# Editing a nanobody against a lipocalin-like protein

The target is a lipocalin-like domain-containing protein from the FCB group: MKKFLLLALIVLGITYSNAQSLSVNEVFDVLTKWEGQWKNSAVFEESVWIRESVKTRGRTSSSLILSNNYLEININNGDNTSKHIICYDQNSKKFNRWEFKNDGANTFWIGEWNKKDKTMTWDFIDFSGNGIVGQIIESIASEEVINSEIIMKDKDGNTLLKINSTKIKI

The starting nanobody, numbered sequentially, is: QLQLVESGGGLVQAGGSMRLSCAASGSIGSSIMGWHRQAPGKQRELVAAIFYDKTTYDDSVKGRFTISRDNTKNTVYLQMNSLKVEDTAVYYCARIPFYDYGASLYWGQGTQVTVSS

Computed backbone of the complex, before any changes:
């Protein structure tokens, strides 16, 4: 009885994990939604770190690389440039996002795709141990418009940053 | 690699003044720059922040402290006047680069400020 129960739990665990994973074609379909050239604009809203709102503008260029297993994103906002690399991790069943900035900064995010809502939700991984919690929600509004909301909070729930942005395909 | 180097800390009598400096290894013009402090046994707290020409201060330092920056030198300053014993802490420079896809806190090693009565 214990052996059969243990085996059934193992099979159920495996089955649930596989039922939640994306296929190769589904991953490709998700990543290509960002592909292309974009004009971006952002509004940094009032928060603990920013007393008055600020607007920024830039350009984004995205393409699939390394046999279509990764999405490479290059962002240019004038004095600030960054490269982002996105892939799907078959073991975790989630997307990974690395950001590398021209000032030497880097960040790491874990993403979940929601097919029904056409949204990607990125959660910030705080390697610094400061208890920073961050989330980005990217919404595919159309083939030509992606909207994003970025919220960063401290461990007490205070909003450190709030950014609303729009990408418009060129 | 990103580097922030604080200087200017030390011992000062209550009521005195002190200026902290933070030199960054790269451009700061598009980053939120700030000063945080950590007193013994307490959590690190925001003291002041600057983003372009916008500044923010903790209520406990308003009117006494002034944050400023010099983008040609990639340096941020904290002018501290009318210092109190409770301002005693390690002061950390922080850099938060901001792009469409988030920010990351970068810290200097800190500089000790000790205010004696």
């Amino acid at each position: 009885m214990k052996k059969f129960l243990l085996l059934a739990l193992i099979v159920l665990g495996i089955t649930y994990s596989n039922a939640q994973s994306l296929s190769v074609n589904e991953v490709f379909d998700v990543l290509t939604k960002w592909e292309g050239q974009w004009k971006n604009s952002a509004v940094f809203e009032e928060s603990v770190w920013i007393r008055e709102s600020v607007k920024t503008r830039g350009r984004t260029s995205s393409s699939l690389i390394l046999s279509n297993n990764y999405l490479e994103i290059n962002i240019n906002n004038g004095d600030n440039t960054s490269k982002h690399i996105i892939c799907y991790d078959q073991n975790s069943k989630k997307f990974n996002r690395w950001e590398f900035k021209n000032d030497g900064a880097n960040t790491f995010w874990i993403g979940e795709w929601n097919k029904k809502d056409k949204t990607m939700t990125w959660d910030f991984i705080d390697f610094s141990g400061n208890g920073i919690v961050g989330q980005i929600i990217e919404s595919i509004a159309s083939e030509e418009v992606i909207n994003s909301e970025i919220i960063m909070k401290d461990k007490d729930g205070n909003t450190l940053l709030k950014i609303n942005s729009t990408k418009i395909k060129i | 690699q990103l580097q922030l180097v604080e200087s200017g800390g030390g011992l000062v009598q209550a009521g005195g003044s002190m200026r902290l400096s933070c030199a960054a290894s790269g451009s700061i013009g598009s980053s939120i720059m700030g000063w945080h402090r950590q007193a013994p046994g307490k959590q690190r707290e925001l003291v002041a922040a600057i983003f372009y020409d916008k500044t923010t201060y903790d209520d406990s330092v308003k009117g006494r402290f002034t944050i400023s920056r010099d983008n040609t030198k990639n340096t941020v300053y904290l002018q501290m006047n009318s210092l109190k014993v409770e301002d005693t802490a390690v002061y950390y420079c922080a850099r938060i680069p901001f792009y469409d896809y988030g920010a990351s806190l970068y810290w200097g090693q800190g500089t000790q400020v000790t205010v004696s009565s």

All structures and binding effects here are computed predictions, untested by experiment.

## CDR2 and the end of CDR3

Problem: Binder F51 rests against target F44, I50 and V54. Could F51Y cost the binder some grip?

Solution: No, the predicted grip holds about steady. Y51 keeps only V54, while binder D100 gains a hydrogen bond to target N77, perhaps compensating. The starting design remains the current lead.

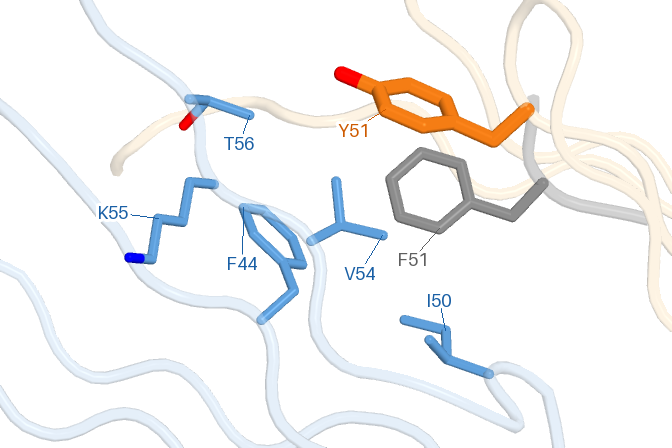
F51Y near target F44, I50 and V54, with the old side chain gray, the new orange and target residues blue. Only one of the repeated predictions is pictured each time, with dashes for its possible hydrogen bonds; the text goes by what most predictions agree on, which may be fewer bonds.

Problem: Binder Y106 touches target A105. Estimate whether Y106H improves, impairs, or maintains binding.

Solution: Likely maintains. Histidine still meets A105, so a smaller ring seems sufficient.

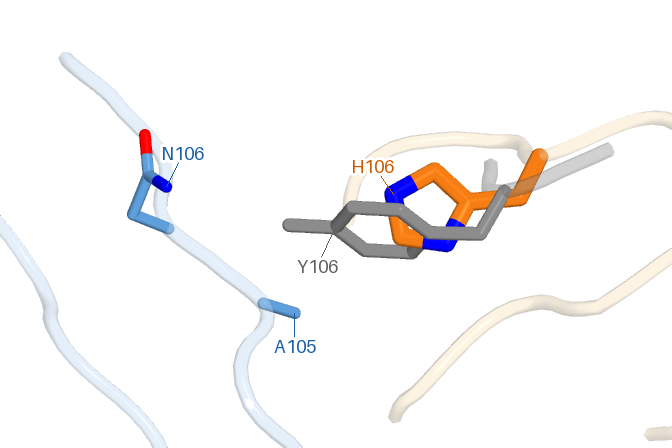
Y106H beside target A105 and N106.

Problem: Would Y106L, removing that ring beside target A105, disrupt binding?

Solution: No, modeled binding looks undisturbed. Leucine finds no lasting partner, suggesting the A105 contact matters little. Neither edit at 106 is kept.

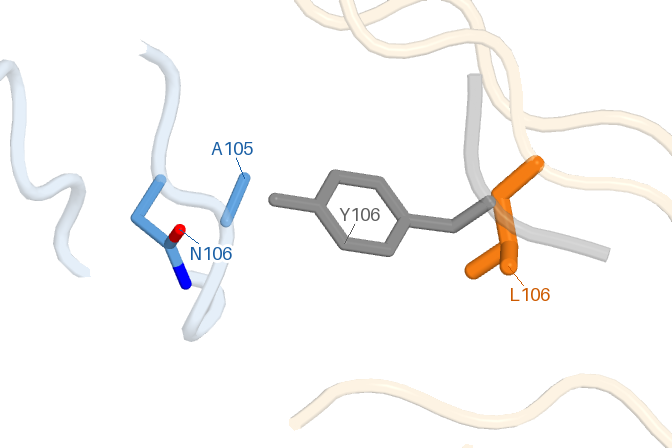
Y106L beside target A105 and N106.

## CDR3 and CDR1 against the target's strands and loops

Problem: Binder F98 lies against target F44, and binder D100 hydrogen-bonds to target N40. Could F98L+D100E loosen the grip?

Solution: No, the predicted grip tightens, and this mutant becomes the current lead. In a shifted pose, L98 touches target F44 and T56, and its backbone bonds to N80. E100 keeps target N40, adding I75, a hydrogen bond to S165 and a salt bridge to K167. Glutamate's longer reach may help, but neither edit is tested alone.

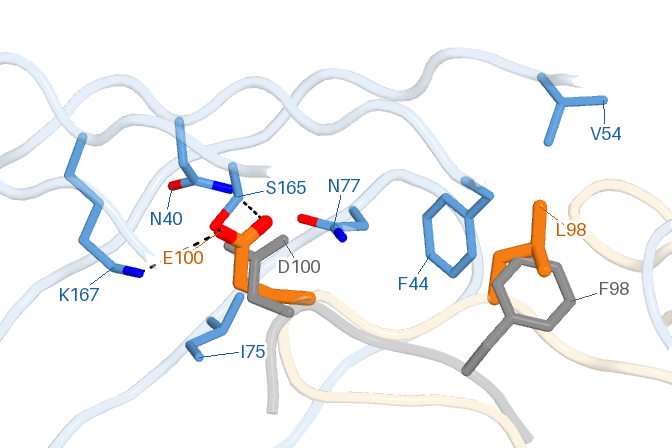
F98L+D100E among target N40, F44, I75, S165 and K167.

Problem: Binder S31 grazes target N80, and binder I96 leans on target W49. Estimate whether S31N+I96D improves, impairs, or maintains binding.

Solution: Likely impairs, severely. The mutant cannot be placed reliably on the target. A charge against tryptophan's nonpolar face is a plausible cause, though S31N may contribute.

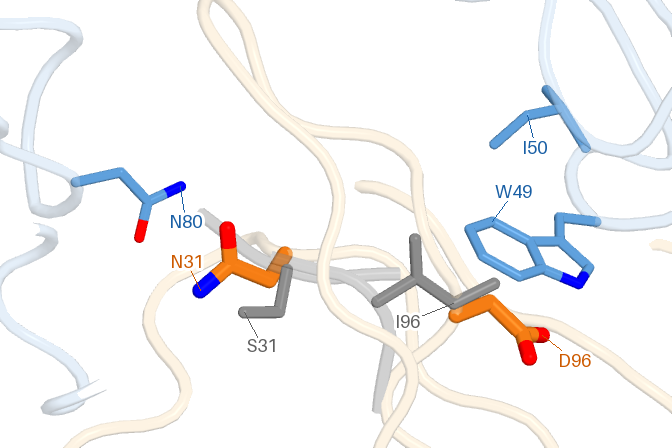
S31N+I96D laid onto the earlier design's pose, near target W49, I50 and N80.

Problem: Binder Y101 sits among target I75, H84, R97 and I136, hydrogen-bonding to E138 and K167. Would Y101F disrupt binding?

Solution: No, predicted binding is similar, and the current lead stands. Those hydrogen bonds vanish, but the ring picks up target W109 and W122, so aromatic packing may offset the loss.

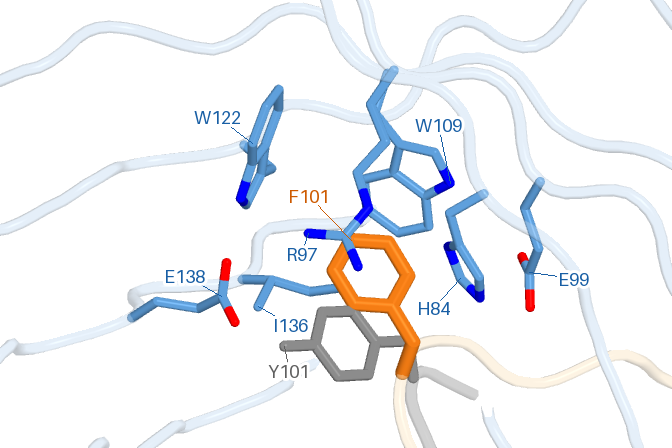
Y101F among target H84, R97, W109, W122, I136 and E138.

Problem: Binder Y99 touches target N80, T81 and K101 and hydrogen-bonds to N102 and the D103 backbone. Binder G102 skims target F44, L161 and I163. Could Y99K+G102D cost some grip?

Solution: Yes, the modeled grip loosens sharply. The pose shifts, and although D102 forms a salt bridge with target K101, K99 retains only N80 and K101. Replacing tyrosine's network with a lysine beside another lysine may outweigh the bridge, though either edit could be responsible.

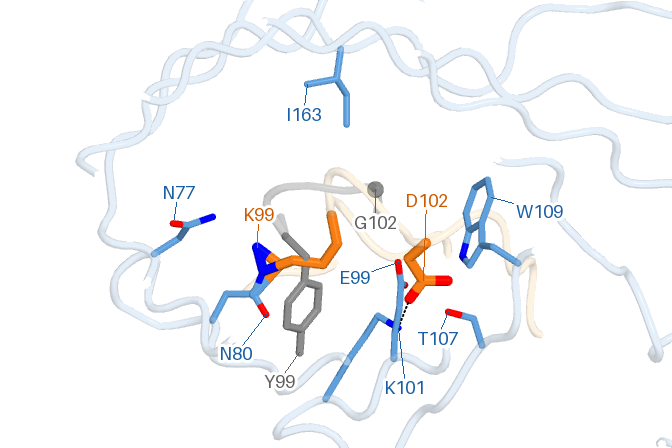
Y99K+G102D near target N80, E99, K101 and W109.

Problem: Binder I32 contacts target I50, while binder Y99 bonds to target N102 and D103. Is I32Y+Y99F likely to improve, impair, or maintain binding?

Solution: It likely impairs it. The binder shifts, with Y32 meeting target W49. F99 keeps much of the old packing but neither hydrogen bond. The missing hydroxyl is a reasonable suspect, although this pair cannot settle it.

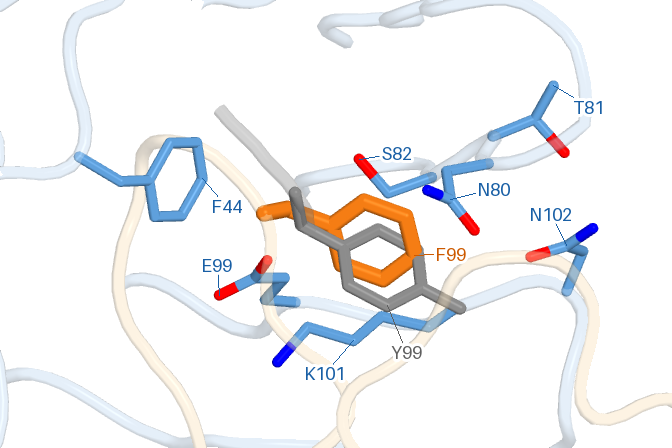
Y99F near target N80, T81, S82, K101 and N102.

## The flanks of CDR3 and neighboring loops

Problem: Binder L105 rests on target W49. Would L105D disrupt binding?

Solution: Yes, predicted binding suffers badly. The binder adopts a different pose, where D105 has no consistent partner. W49 probably needs a nonpolar neighbor, since burying aspartate strips away its favorable interactions with water.

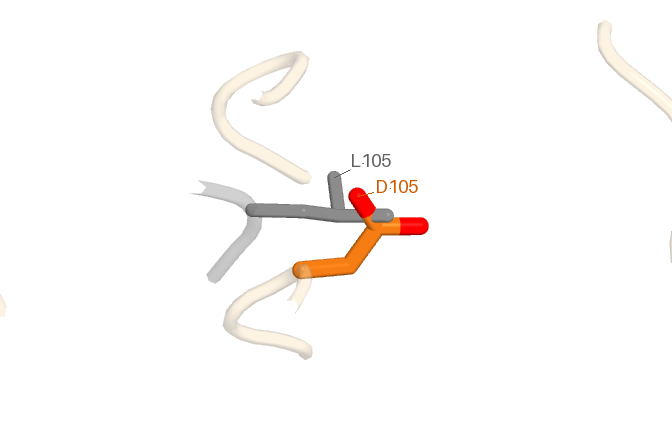
L105D with the old binder laid onto the new pose and no target residue close enough to draw.

Problem: In the current lead, binder Y106 touches and hydrogen-bonds to target D103. Could Y106R weaken the grip?

Solution: No, the computed grip stays much as before. Arginine merely brushes target A105 and forms no salt bridge with D103, again suggesting a tolerant position. Y106 stays.

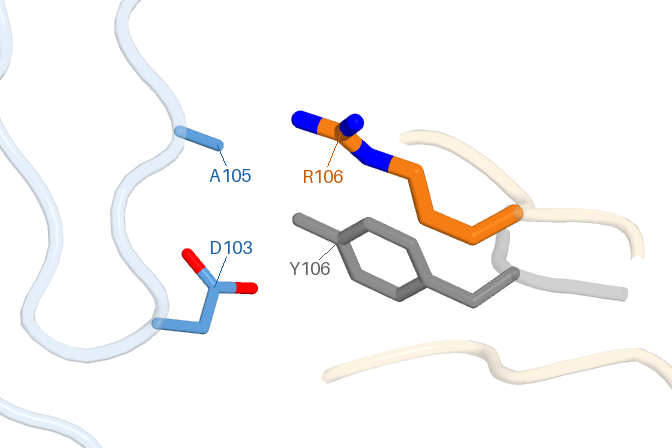
Y106R near target D103 and A105.

Problem: Binder F51 now contacts only target V54. Estimate whether F51M improves, impairs, or maintains binding.

Solution: Likely maintains. Methionine also reaches V54, apparently offering comparable nonpolar surface. The current lead is unchanged.

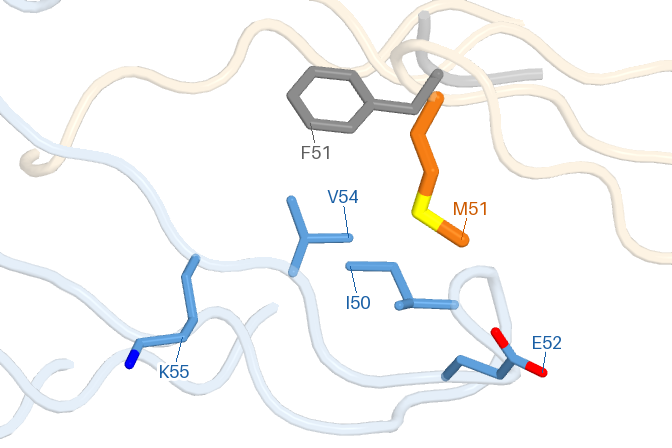
F51M near target I50, E52, V54 and K55.

Problem: Binder L98 meets target F44 and T56, and binder S104 hydrogen-bonds to target K101. Would L98V+S104E disrupt binding?

Solution: Yes, modeled binding weakens. As the pose shifts, V98 trades target T56 for L161, while E104 loses K101 and only grazes target N106, T107 and S128. Either valine's shorter reach or glutamate's bulk and charge could explain it.

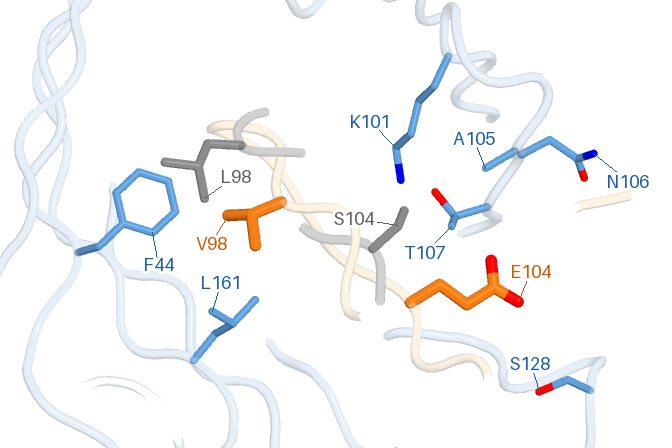
L98V+S104E near target F44, K101, T107 and L161.

Problem: Binder I96 contacts target W49, and binder Y99 spans target N80, T81 and K101 to D103. Could I96T+Y99R cost some grip?

Solution: Yes, the predicted grip loosens greatly. Yet T96 keeps target W49 and adds L161, while R99 bonds to target N102 and forms a salt bridge with D103. These contacts do not explain the drop.

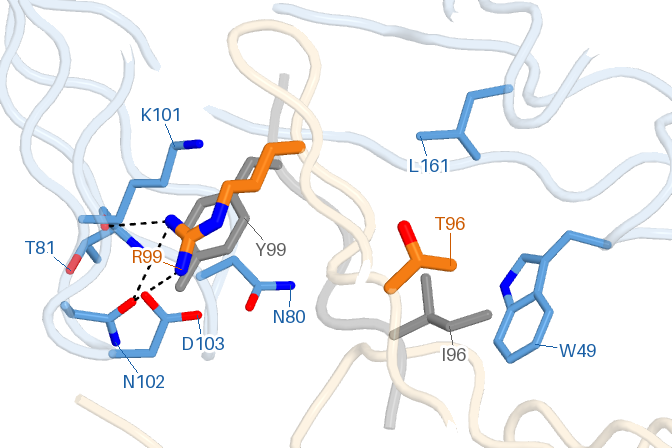
I96T+Y99R near target W49, N80, N102, D103 and L161.

Problem: Binder S30 in CDR1 hydrogen-bonds to the target's D79 backbone and, through its own backbone, to N80. Estimate whether S30K improves, impairs, or maintains binding.

Solution: Likely impairs. Lysine loses both bonds and hardly contacts either residue. This loop seems to prefer a short hydrogen-bond donor, despite D79's negative charge.

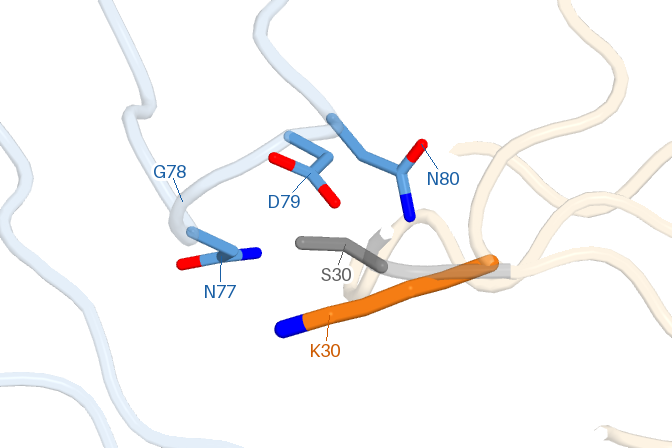
S30K beside target N77, G78, D79 and N80.

## Around target W49, I50 and K101

Problem: Would I96V, trimming the binder side chain against target W49, disrupt binding?

Solution: No, predicted binding looks undisturbed. Valine preserves the W49 contact, so a smaller hydrophobic residue seems adequate. The current lead keeps I96.

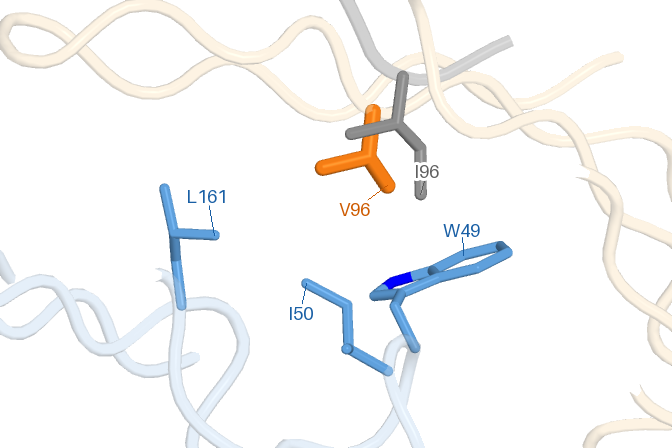
I96V near target W49, I50 and L161.

Problem: Binder G102 makes only glancing contact with target F44, L161 and I163. Could G102T cost some grip?

Solution: No, the predicted grip tightens greatly, making this mutant the current lead. T102 nestles against target E99 and hydrogen-bonds to both E99 and K101. A hydroxyl can both donate and accept, which probably suits this charged pair and outweighs the lost salt bridge from binder E100 to target K167.

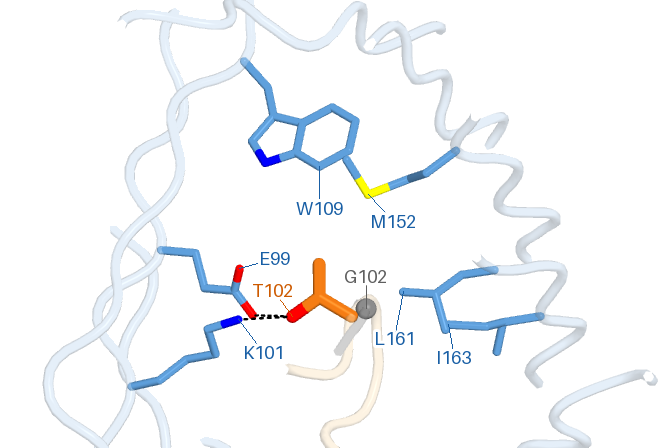
G102T near target E99, K101, W109, L161 and I163.

Problem: Binder I32 still touches target I50. Estimate whether I32Y alone improves, impairs, or maintains binding.

Solution: Likely improves, and the edit joins the current lead. Y32 covers target I50 and V54 and hydrogen-bonds to the R51 backbone, plausibly thanks to its longer reach and polar tip. This points toward Y99F in the earlier pair, although that mutant also lacked T102.

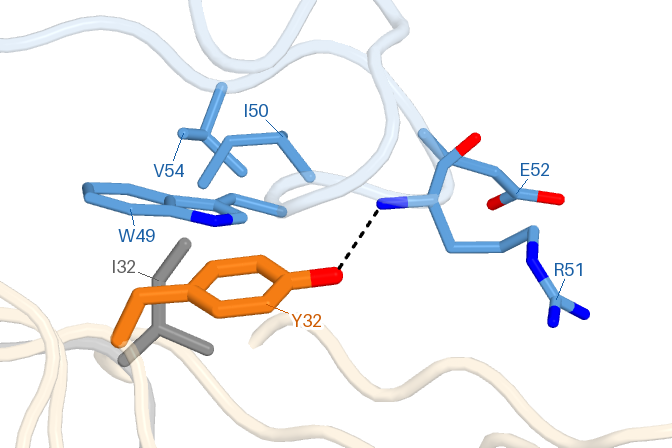
I32Y near target W49, I50, R51 and V54.

## The whole interface

The best design carries I32Y+F98L+D100E+G102T and is predicted to bind far better than the starting nanobody: QLQLVESGGGLVQAGGSMRLSCAASGSIGSSYMGWHRQAPGKQRELVAAIFYDKTTYDDSVKGRFTISRDNTKNTVYLQMNSLKVEDTAVYYCARIPLYEYTASLYWGQGTQVTVSS

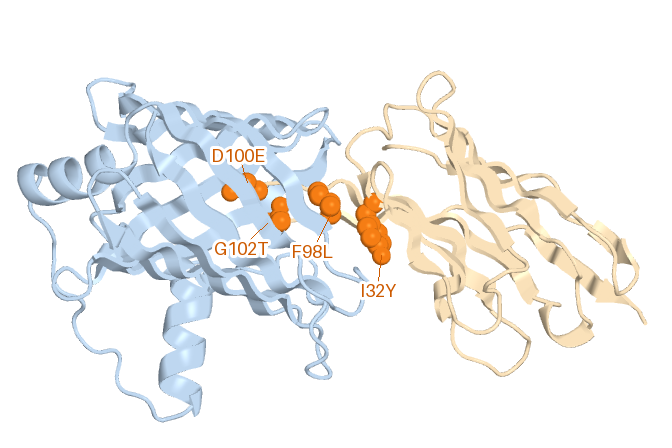
The final complex, with the target pale blue, the binder pale orange and changed side chains as orange spheres.

The predictions favor a CDR3 that matches the target's polar groups closely. That means threonine at binder 102 for target E99 and K101, and tyrosine at binder 99 for target N102 and D103. Every mutant replacing Y99 fares worse, though each carries a second edit. Binder L98 and E100 are favored together, with leucine on target F44 and glutamate reaching target N40 and S165. Binder 101 accepts either tyrosine or phenylalanine.

Around target W49, I50 and V54, the models favor nonpolar side chains at binder 96 and 105 and tyrosine at 32. Small hydroxyl residues appear to suit binder 30 and, less certainly, 104, while 51 and 106 tolerate the replacements tried. The predictions argue against aspartate beside target W49, and against adding a charge simply because an opposite one lies nearby.